# Reshaping a minibinder against an anti-sigma factor antagonist

The binder covered a mostly helical patch on an anti-sigma factor antagonist from Chloroflexota, where hydrophobic side chains lay beside positively charged arginines and a lysine. Every structure and outcome described here was computed, and none was measured in an experiment.

Target sequence: MEITITTTGVIDQIIITGSIDALTAPQLINTINAHIHDGHPNVIADFSKVEFMSSAGLRAILASVKEARANGGDFRLAAPQPNVEKVLKMSGFHNIVKVFTNVDDALASFESQNNG

Starting binder sequence: SEEEEEEEEKGFAEDLLDVFAIAVRKAVKKRGIKVSAEEFIELVRGVVKGFMKKVPLPESIRKFLLEAFERFAKRERKKAKNQ

The predicted pose of the binder on its target:
């Protein structure tokens, strides 16, 4: 599992490559929490390169949602592949976290002004 | 393993309840209203019930969520009784 971070204004985009499971989730949580605690509680998790997510991975994402919201921000999900999107729907995660088809829509969701 | 999967499902249910309770507590605080323990429990129950009505959860997750809620309710009532 690889993690790449890109900051756009005050939004951290975290690009995750590979699988999120019990073996890889701790690195993801630690990375996300470090950014939240460093003053970046507005996070987009870019799932475009996430090929698989276990229930342990889903729990880790839920913990990150909890942490971001506890710190005055939000954790939002972008571009899940069909197999991961199925897991999100079956768990009801769409009722807890905002999920977007693409990163651009997720970025726009954080903007306080709609400037063209 | 089966034990690892069960632990993950229980943990998911516990975290999910925590997210619901955080949301309810935040909404109550924003309105500036004091609520009794029983009122708080009922608000959280409503969120849990609404979620379970909308989402066809796996049987194990449903069970663990209801168990987490019952423990939450008992703790809130016991806390209020001891004060």
């Amino acid at each position: 599992m690889e993690i790449t971070i890109t900051t756009t204004g005050v939004i951290d985009q975290i690009i995750i490559t590979g699988s999120i499971d019990a073996l890889t989730a701790p690195q993801l949580i630690n990375t996300i929490n470090a950014h939240i605690h460093d003053g970046h509680p507005n996070v987009i998790a870019d799932f475009s390169k996430v090929e698989f997510m276990s229930s342990a991975g889903l729990r880790a994402i839920l913990a990150s949602v909890k942490e971001a919201r506890a710190n005055g921000g939000d954790f939002r999900l972008a571009a899940p592949q069909p197999n991961v999107e199925k897991v999100l729907k079956m768990s009801g995660f769409h009722n807890i976290v905002k999920v977007f088809t693409n990163v651009d829509d997720a970025l726009a969701s954080f903007e306080s002004q709609n400037n063209g | 393993s089966e034990e690892e999967e069960e632990e993950e499902e229980k943990g998911f249910a516990e975290d999910l309840l925590d997210v619901f309770a955080i949301a309810v507590r935040k909404a109550v605080k924003k309105r500036g209203i004091k609520v009794s323990a029983e009122e708080f429990i009922e608000l959280v129950r409503g969120v849990v019930k609404g979620f379970m009505k909308k989402v066809p959860l796996p049987e194990s997750i449903r069970k663990f969520l209801l168990e987490a809620f019952e423990r939450f309710a008992k703790r809130e009532r016991k806390k209020a009784k001891n004060q």

The 83-residue binder laid its first helix across this patch. Its F12, L16 and V19 met the target's hydrophobic L58, L62 and I96, while its D15 and D18 formed salt bridges along the target's R59 and K66. The second helix and the following loop reached the target's G92 and I96. Each step mutated the running best, and its mutations were carried forward only if predicted binding improved.

## The first helix and its surroundings

Step 1 combined G11E, D15Y and L57F. Binder D15 had formed salt bridges with target R59 and K66 and rested on L62, while the glycine had grazed target R59 and the leucine target S91. The variant was predicted to bind worse, and it could not be placed reliably on the target. Losing an acid between two positive charges was a plausible cause, though the other mutations may have contributed.

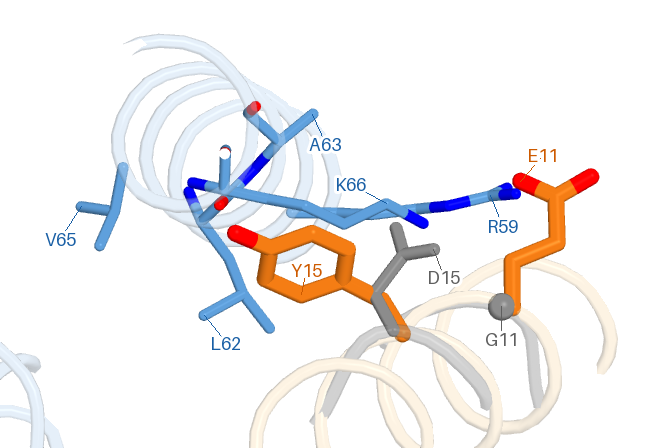
D15Y and G11E are laid onto the earlier pose near target R59, L62 and K66, with old side chains gray, new ones orange and target residues blue. Throughout, dashed lines are the polar contacts of just the one model drawn; a bond that most other predictions lack is treated as absent in the text.

Step 2 made E4M, D15N, L16F and D18G. Both aspartates had paired with target K66, the leucine had touched target I96, and the glutamate had no steady partner. In silico, affinity declined relative to the running best. No dependable complex emerged, but removing two acids from a basic surface probably cost electrostatic attraction.

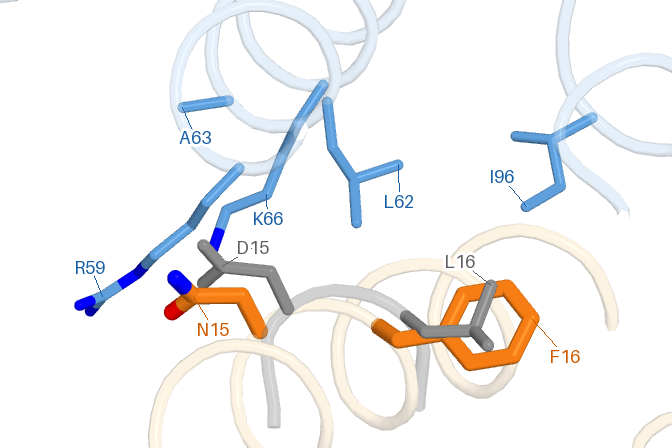
D15N and L16F are overlaid on the earlier pose beside target R59, K66 and I96.

Step 3 tried F12Y, A13T, L16V and L17A. The phenylalanine had lain against target L58, R59 and L62, and binder L16 against target I96; the other two made no lasting contact. The calculations indicated that the set disfavored complex formation. The binding geometry was uncertain, although smaller side chains at binder positions 16 and 17 may have left gaps in the interface or the fold.

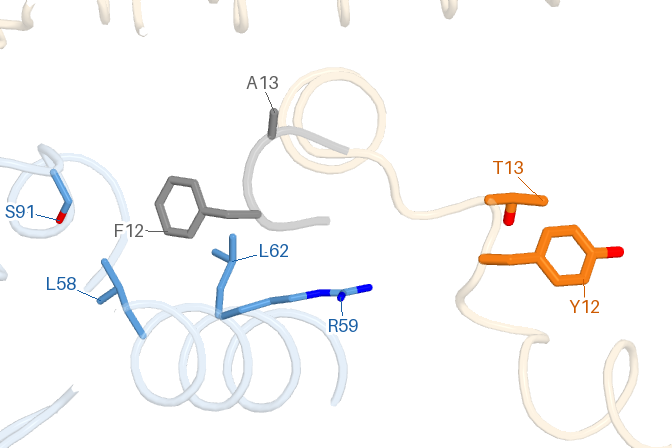
F12Y and A13T are superimposed on the earlier pose near target L58, R59 and L62.

Step 4 introduced E8D, G11E, P58S and L65Y. Binder E8 had hydrogen-bonded to target S55, the glycine and proline had brushed target R59 and M90 respectively, and the leucine had no steady contact. Under these mutations, predicted binding was about the same, so the starting design stayed. Both new acids formed salt bridges with target R59, the serine lost the proline's light contact, and the tyrosine grazed target S91. Exposed salt bridges often gain little because water competes for the charges, or gains and losses may have cancelled here.

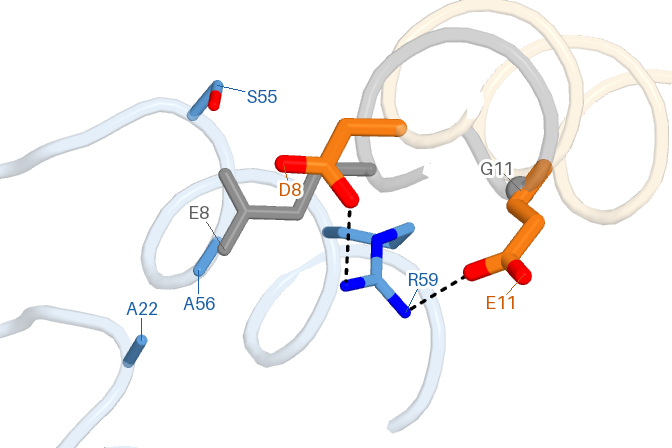
E8D and G11E appear with target S55, A56 and R59.

Step 5 placed three tyrosines: E8Y, F12Y and F51Y. The old residues had contacted, in order, target S55, the target's L58, R59 and L62, and target I96. The binder's modelled hold tightened, and this became the running best. Binder Y8 lay on target A22 and A56, the other two tyrosines kept their predecessors' partners, and binder V19 lost target L62. The added ring surface at position 8 may have helped, but no single tyrosine could be credited.

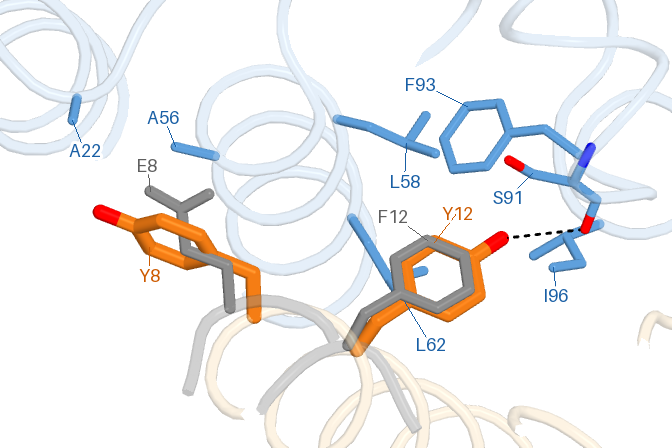
F12Y and E8Y are shown among target A22, A56, L58, L62 and S91.

Step 6 applied Y8A, Y12L and I22T. The tyrosines had made the contacts just described, and the isoleucine by then rested on target R69 and A70. Scoring suggested poorer binding. Binder A8 touched target S55, binder L12 met target L58, R59 and F93, and the threonine had no steady partner. Binder D15 also lost target L62 and K66, and binder L16 lost target I96. Smaller side chains at both ends of the contact strip probably seated the helix less well.

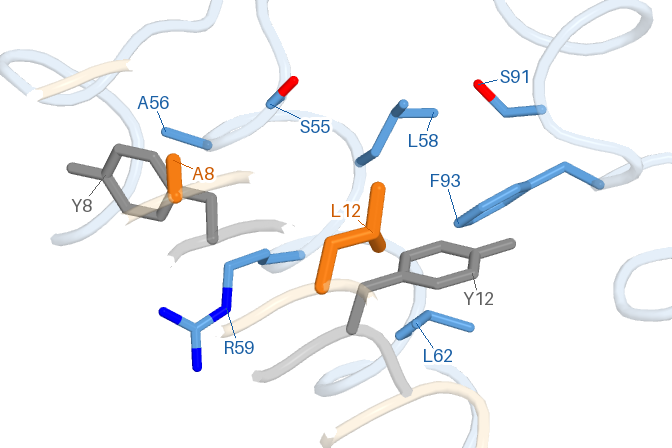
Y12L and Y8A are drawn against target S55, L58, R59 and F93.

Step 7 paired Y8D with D15E. The tyrosine had covered target A22 and A56, and the aspartate had bridged target R59 and K66 while touching L62. This variant was predicted to bind better, and both mutations were kept. Binder D8 nestled against target S55 and A56, hydrogen-bonding to the serine and to the alanine's backbone. Binder E15 gave up target R59 but kept K66 and L62 and added A63, while binder Y12 gained target S91. Aspartate is well suited to accepting hydrogen bonds near the start of a helix, and glutamate's extra carbon offers more packing, so either could have helped.

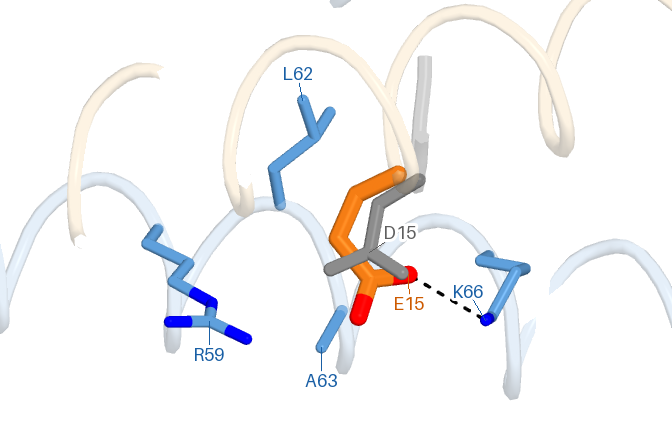
D15E is shown with target R59, L62, A63 and K66.

Step 8 brought together G11Q, E15Q, D18F and V55T. Both acids had paired with target K66, the glycine had skimmed target R59, and the valine had leaned on target N95. Computed affinity fell far below that of the running best, with no trustworthy placement of the binder. As in step 2, both partners of target K66 had been neutralized, which pointed to that charge pairing without isolating it.

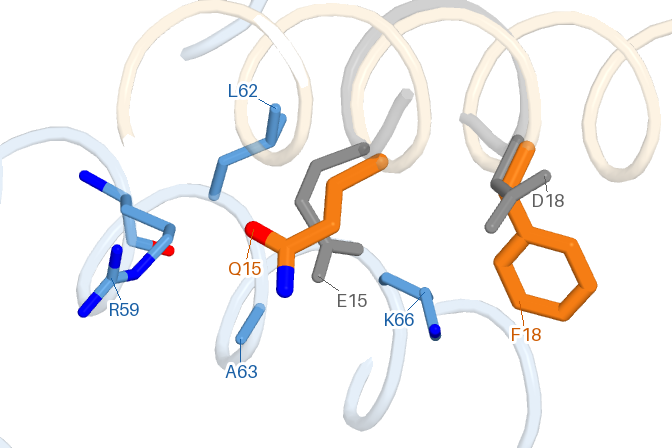
E15Q and D18F appear beside target R59, A63 and K66.

## The loop and the framework behind the interface

Step 9 made P58S alone, at a loop proline that had only brushed target M90. The calculations indicated that it strongly disfavored complex formation. The serine had no steady contact, binder D8 lost both hydrogen bonds, and binder I22 lost target A70. New contacts from binder E5 to target S55 and from binder Y51 to target S91 and G92 did not compensate. Proline's rigidity may have helped position this binder, although the neutral result of step 4, which included P58S, suggested that the cost depended on the surrounding sequence.

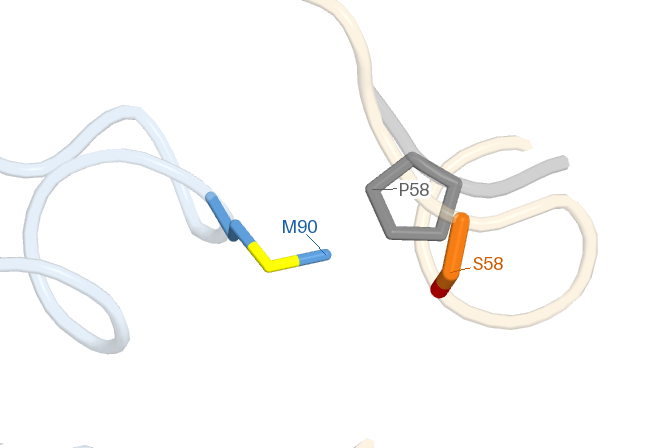
P58S is shown next to target M90.

Step 10 made V28A, S36N, E39Q and F69I, all at binder positions without steady target contact. Under these mutations, predicted binding was better, and all four were carried forward. The new residues made no steady contact either, so the interface did not explain the gain. A change in how the binder's helices fitted together was one possibility.

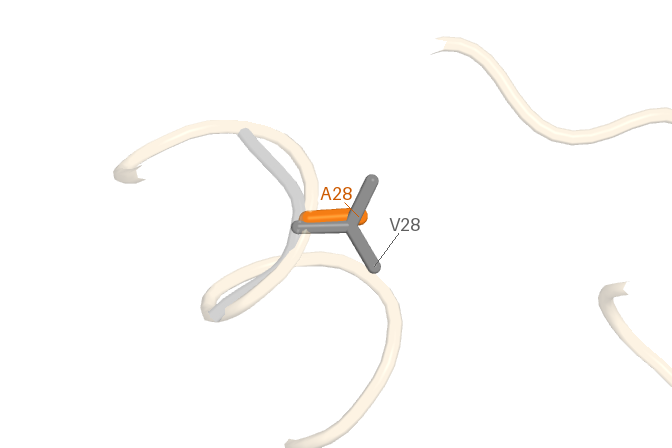
V28A is shown with no target residue near enough to draw.

## Contacts across the helices and loop

Step 11 tested E5Q, D18V and V55T. The glutamate had grazed target S55, the aspartate had paired with target K66, and the valine had rested on target N95. The modelled hold loosened greatly. Binder Q5 still grazed target S55, and binder T55 hydrogen-bonded to target N95. Binder V18 and E15 both leaned on target K66, but the valine could form no salt bridge. Binder Y12 also lost a hydrogen bond to target S91 that the running best had by then. Those two losses probably outweighed the gains.

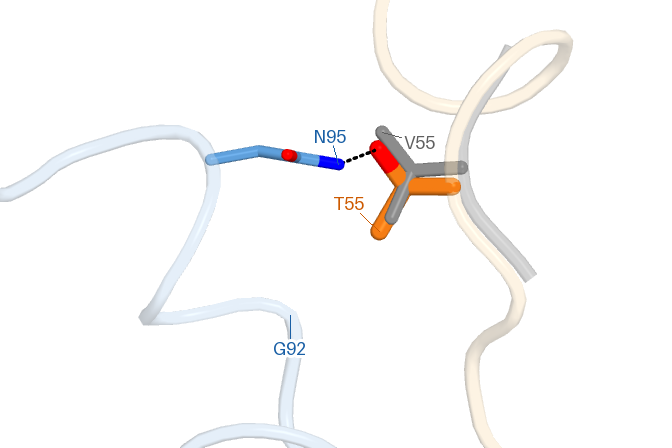
V55T is drawn with target G92 and N95.

Step 12 combined E15Y, F20L, K49L and I61G. The glutamate had engaged target L62, A63 and K66, the phenylalanine had touched target I96, and the other two had no regular partner. Scoring suggested much poorer binding and gave no reliable arrangement. A salt bridge was again forfeited, and a flexible glycine may also have weakened the third helix.

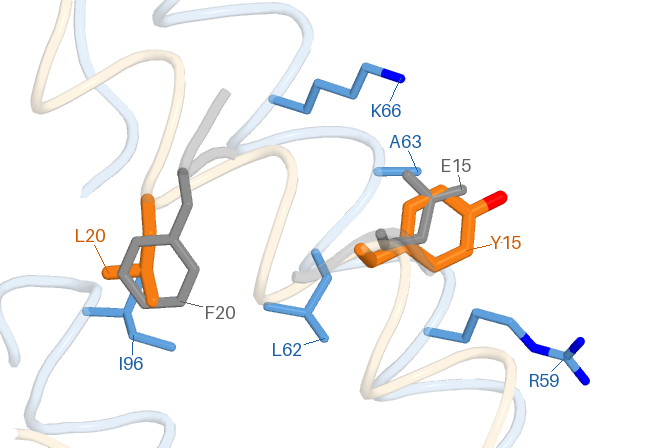
E15Y and F20L appear near target L62, K66 and I96.

Step 13 introduced Y12V, L16D and I22Y. The tyrosine had fitted against target L58, L62 and S91, hydrogen-bonding to the serine's side chain and backbone. The leucine had touched target L62 and I96, and the isoleucine target K66, R69 and A70. The variant was predicted to bind far worse, and its placement was unresolved. Pressing a charge onto hydrophobic residues while removing a nearby ring was probably costly.

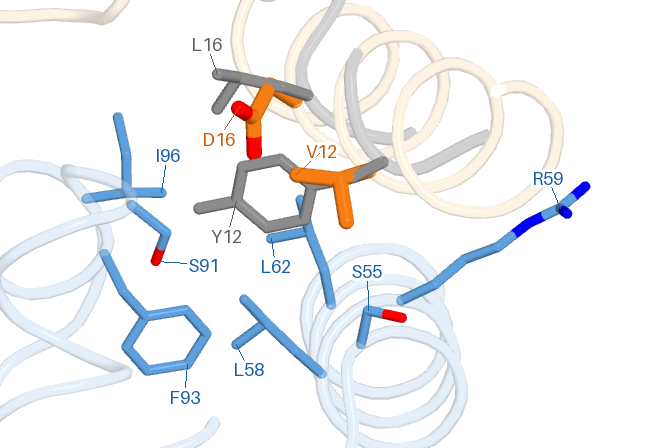
Y12V and L16D are laid onto the earlier pose among target L58, L62, S91 and I96.

Step 14 paired Y12L with L57M, replacing that same tyrosine and a loop leucine that had skimmed target S91 and G92. In silico, affinity dropped steeply relative to the running best, and no convincing complex formed. Leucine at position 12 could supply neither the ring nor its hydroxyl. That explanation also suited step 6, though Y12L was never tried alone.

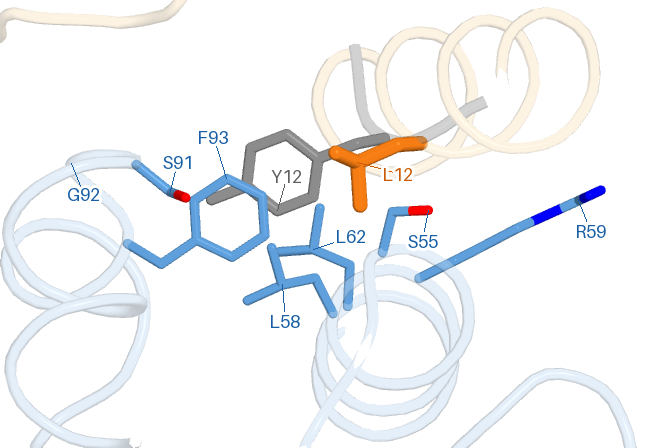
Y12L is shown amid target L58, L62, S91 and F93.

Step 15 made I22W, Y51T and P58L. The isoleucine had met target K66, R69 and A70, and the proline had brushed target M90. The tyrosine had touched target I96 and hydrogen-bonded to the backbone of target G92. The calculations indicated that complex formation was strongly disfavored. The tryptophan kept only target R69, the threonine scarcely reached target N95, and the leucine lay on target M90 with a hydrogen bond between their backbones. Binder D8 and E15 gained salt bridges to target R59, but the former lost its hydrogen bonds and the latter lost target A63. The binder seemed to have shifted into a poorer fit despite its new contacts.

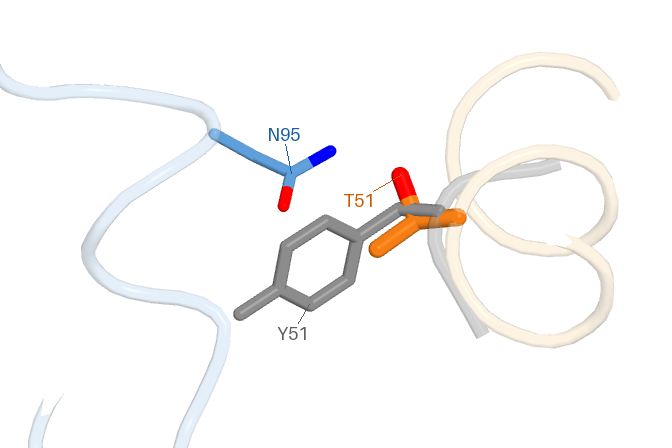
Y51T is shown by target N95, with the old binder laid onto the new pose.

## The rim and the hydrophobic centre

Step 16 made E5D, shortening an acid that had only grazed target S55. Under this mutation, predicted binding was essentially unaffected, and the running best kept E5. The aspartate made the same glancing contact, so side-chain length probably mattered little at this edge.

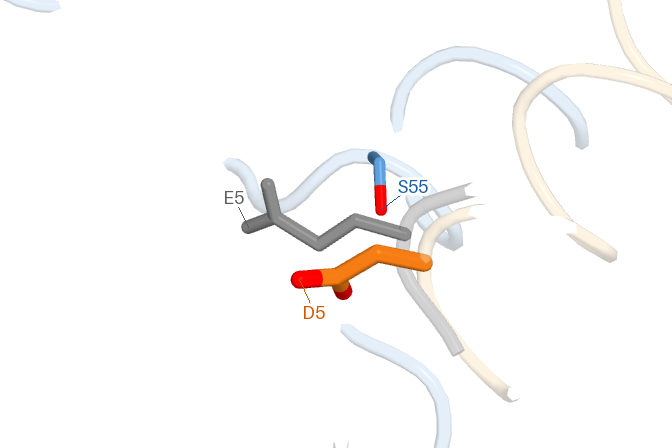
E5D appears beside target S55.

Step 17 made L16M, where the leucine had sat against target L62 and I96. The computed hold tightened, and the variant became the running best. Methionine kept both partners. Binder Y51 gained target N95 and binder I61 gained target S91, while binder F20 lost target I96. The flexible, unbranched chain may have let its neighbours settle more closely while keeping the site hydrophobic. Phenylalanine, valine and aspartate had been tried here only alongside other mutations, each time with poorer predictions.

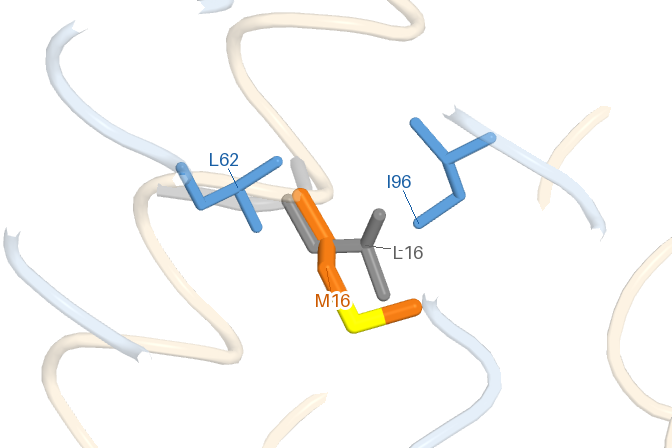
L16M is drawn with target L62 and I96.

Step 18 made L57H at the loop leucine, which had lightly touched target M90, S91 and G92. Scoring suggested much poorer binding. Histidine still skimmed target S91 and G92, and binder Y12 lost target R59. These small changes hardly explained so large a drop; the leucine may have supported the loop in a way that a polar ring could not.

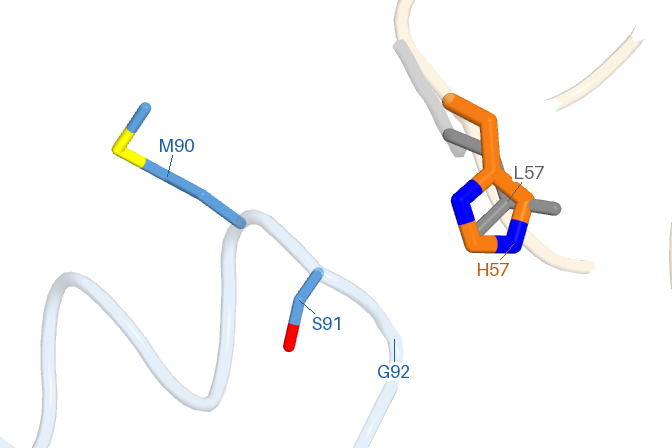
L57H is shown near target M90, S91 and G92.

Step 19 combined V19D and L57R. The valine had rested on target K66 and R69, and the leucine had made the light contacts just described. This variant was predicted to bind far worse, with no dependable position on the target. Although an acid might seem to suit basic neighbours, the valine probably lay along their nonpolar stems, where aspartate would fit poorly. The arginine may also have disturbed the loop.

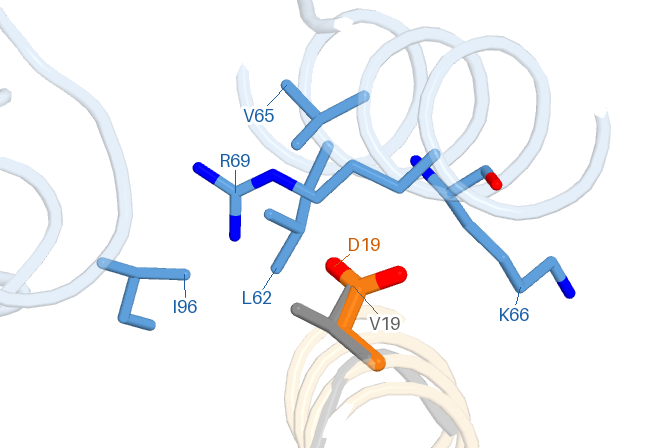
V19D is overlaid on the earlier pose near target L62, K66 and R69.

## What the target wanted from a binder

The overall best design came from step 17. It carried E8D, F12Y, D15E, L16M, V28A, S36N, E39Q, F51Y and F69I, had a confidently modelled interface, and was predicted to bind far better than the start.

Final binder sequence: SEEEEEEDEKGYAEEMLDVFAIAVRKAAKKRGIKVNAEQFIELVRGVVKGYMKKVPLPESIRKFLLEAIERFAKRERKKAKNQ

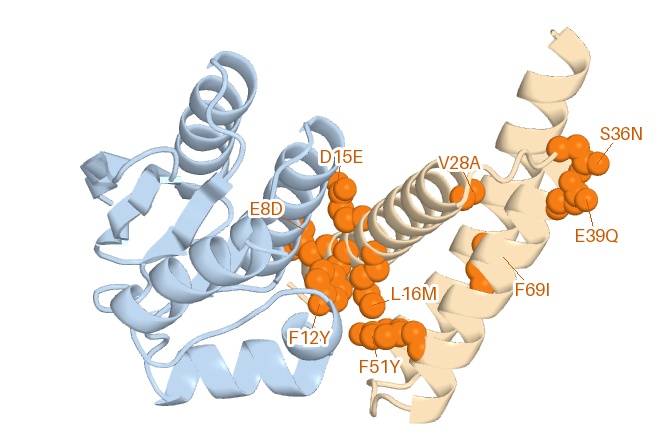
The final complex shows the target in pale blue and the binder in pale orange, with side chains that differ from the start as orange spheres.

The predictions favored a hydrophobic strip along the binder's first helix. Tyrosine at position 12 covered target L58, R59 and L62 and hydrogen-bonded to target S91, while methionine at 16 fitted target L62 and I96. Valine at 19 and isoleucine at 22 extended the strip across target K66, R69 and A70. Beside it, the favored acids were aspartate at 8 for target S55 and A56, and glutamate at 15 with aspartate at 18 for target K66. On the other flank, binder Y51, V55 and I61 together covered target S91, G92, N95 and I96. Among the gains, only L16M was isolated by a single mutation.

The predictions argued against neutralizing the partners of target K66, shrinking the rings at binder positions 12 and 51, or putting acids at 16 and 19, although that evidence came from combined mutations. Extra salt bridges to target R59 never accompanied a predicted gain. The calculations also favored keeping binder L57 and P58, where single mutations sharply reduced predicted binding even though those loop residues scarcely met the target.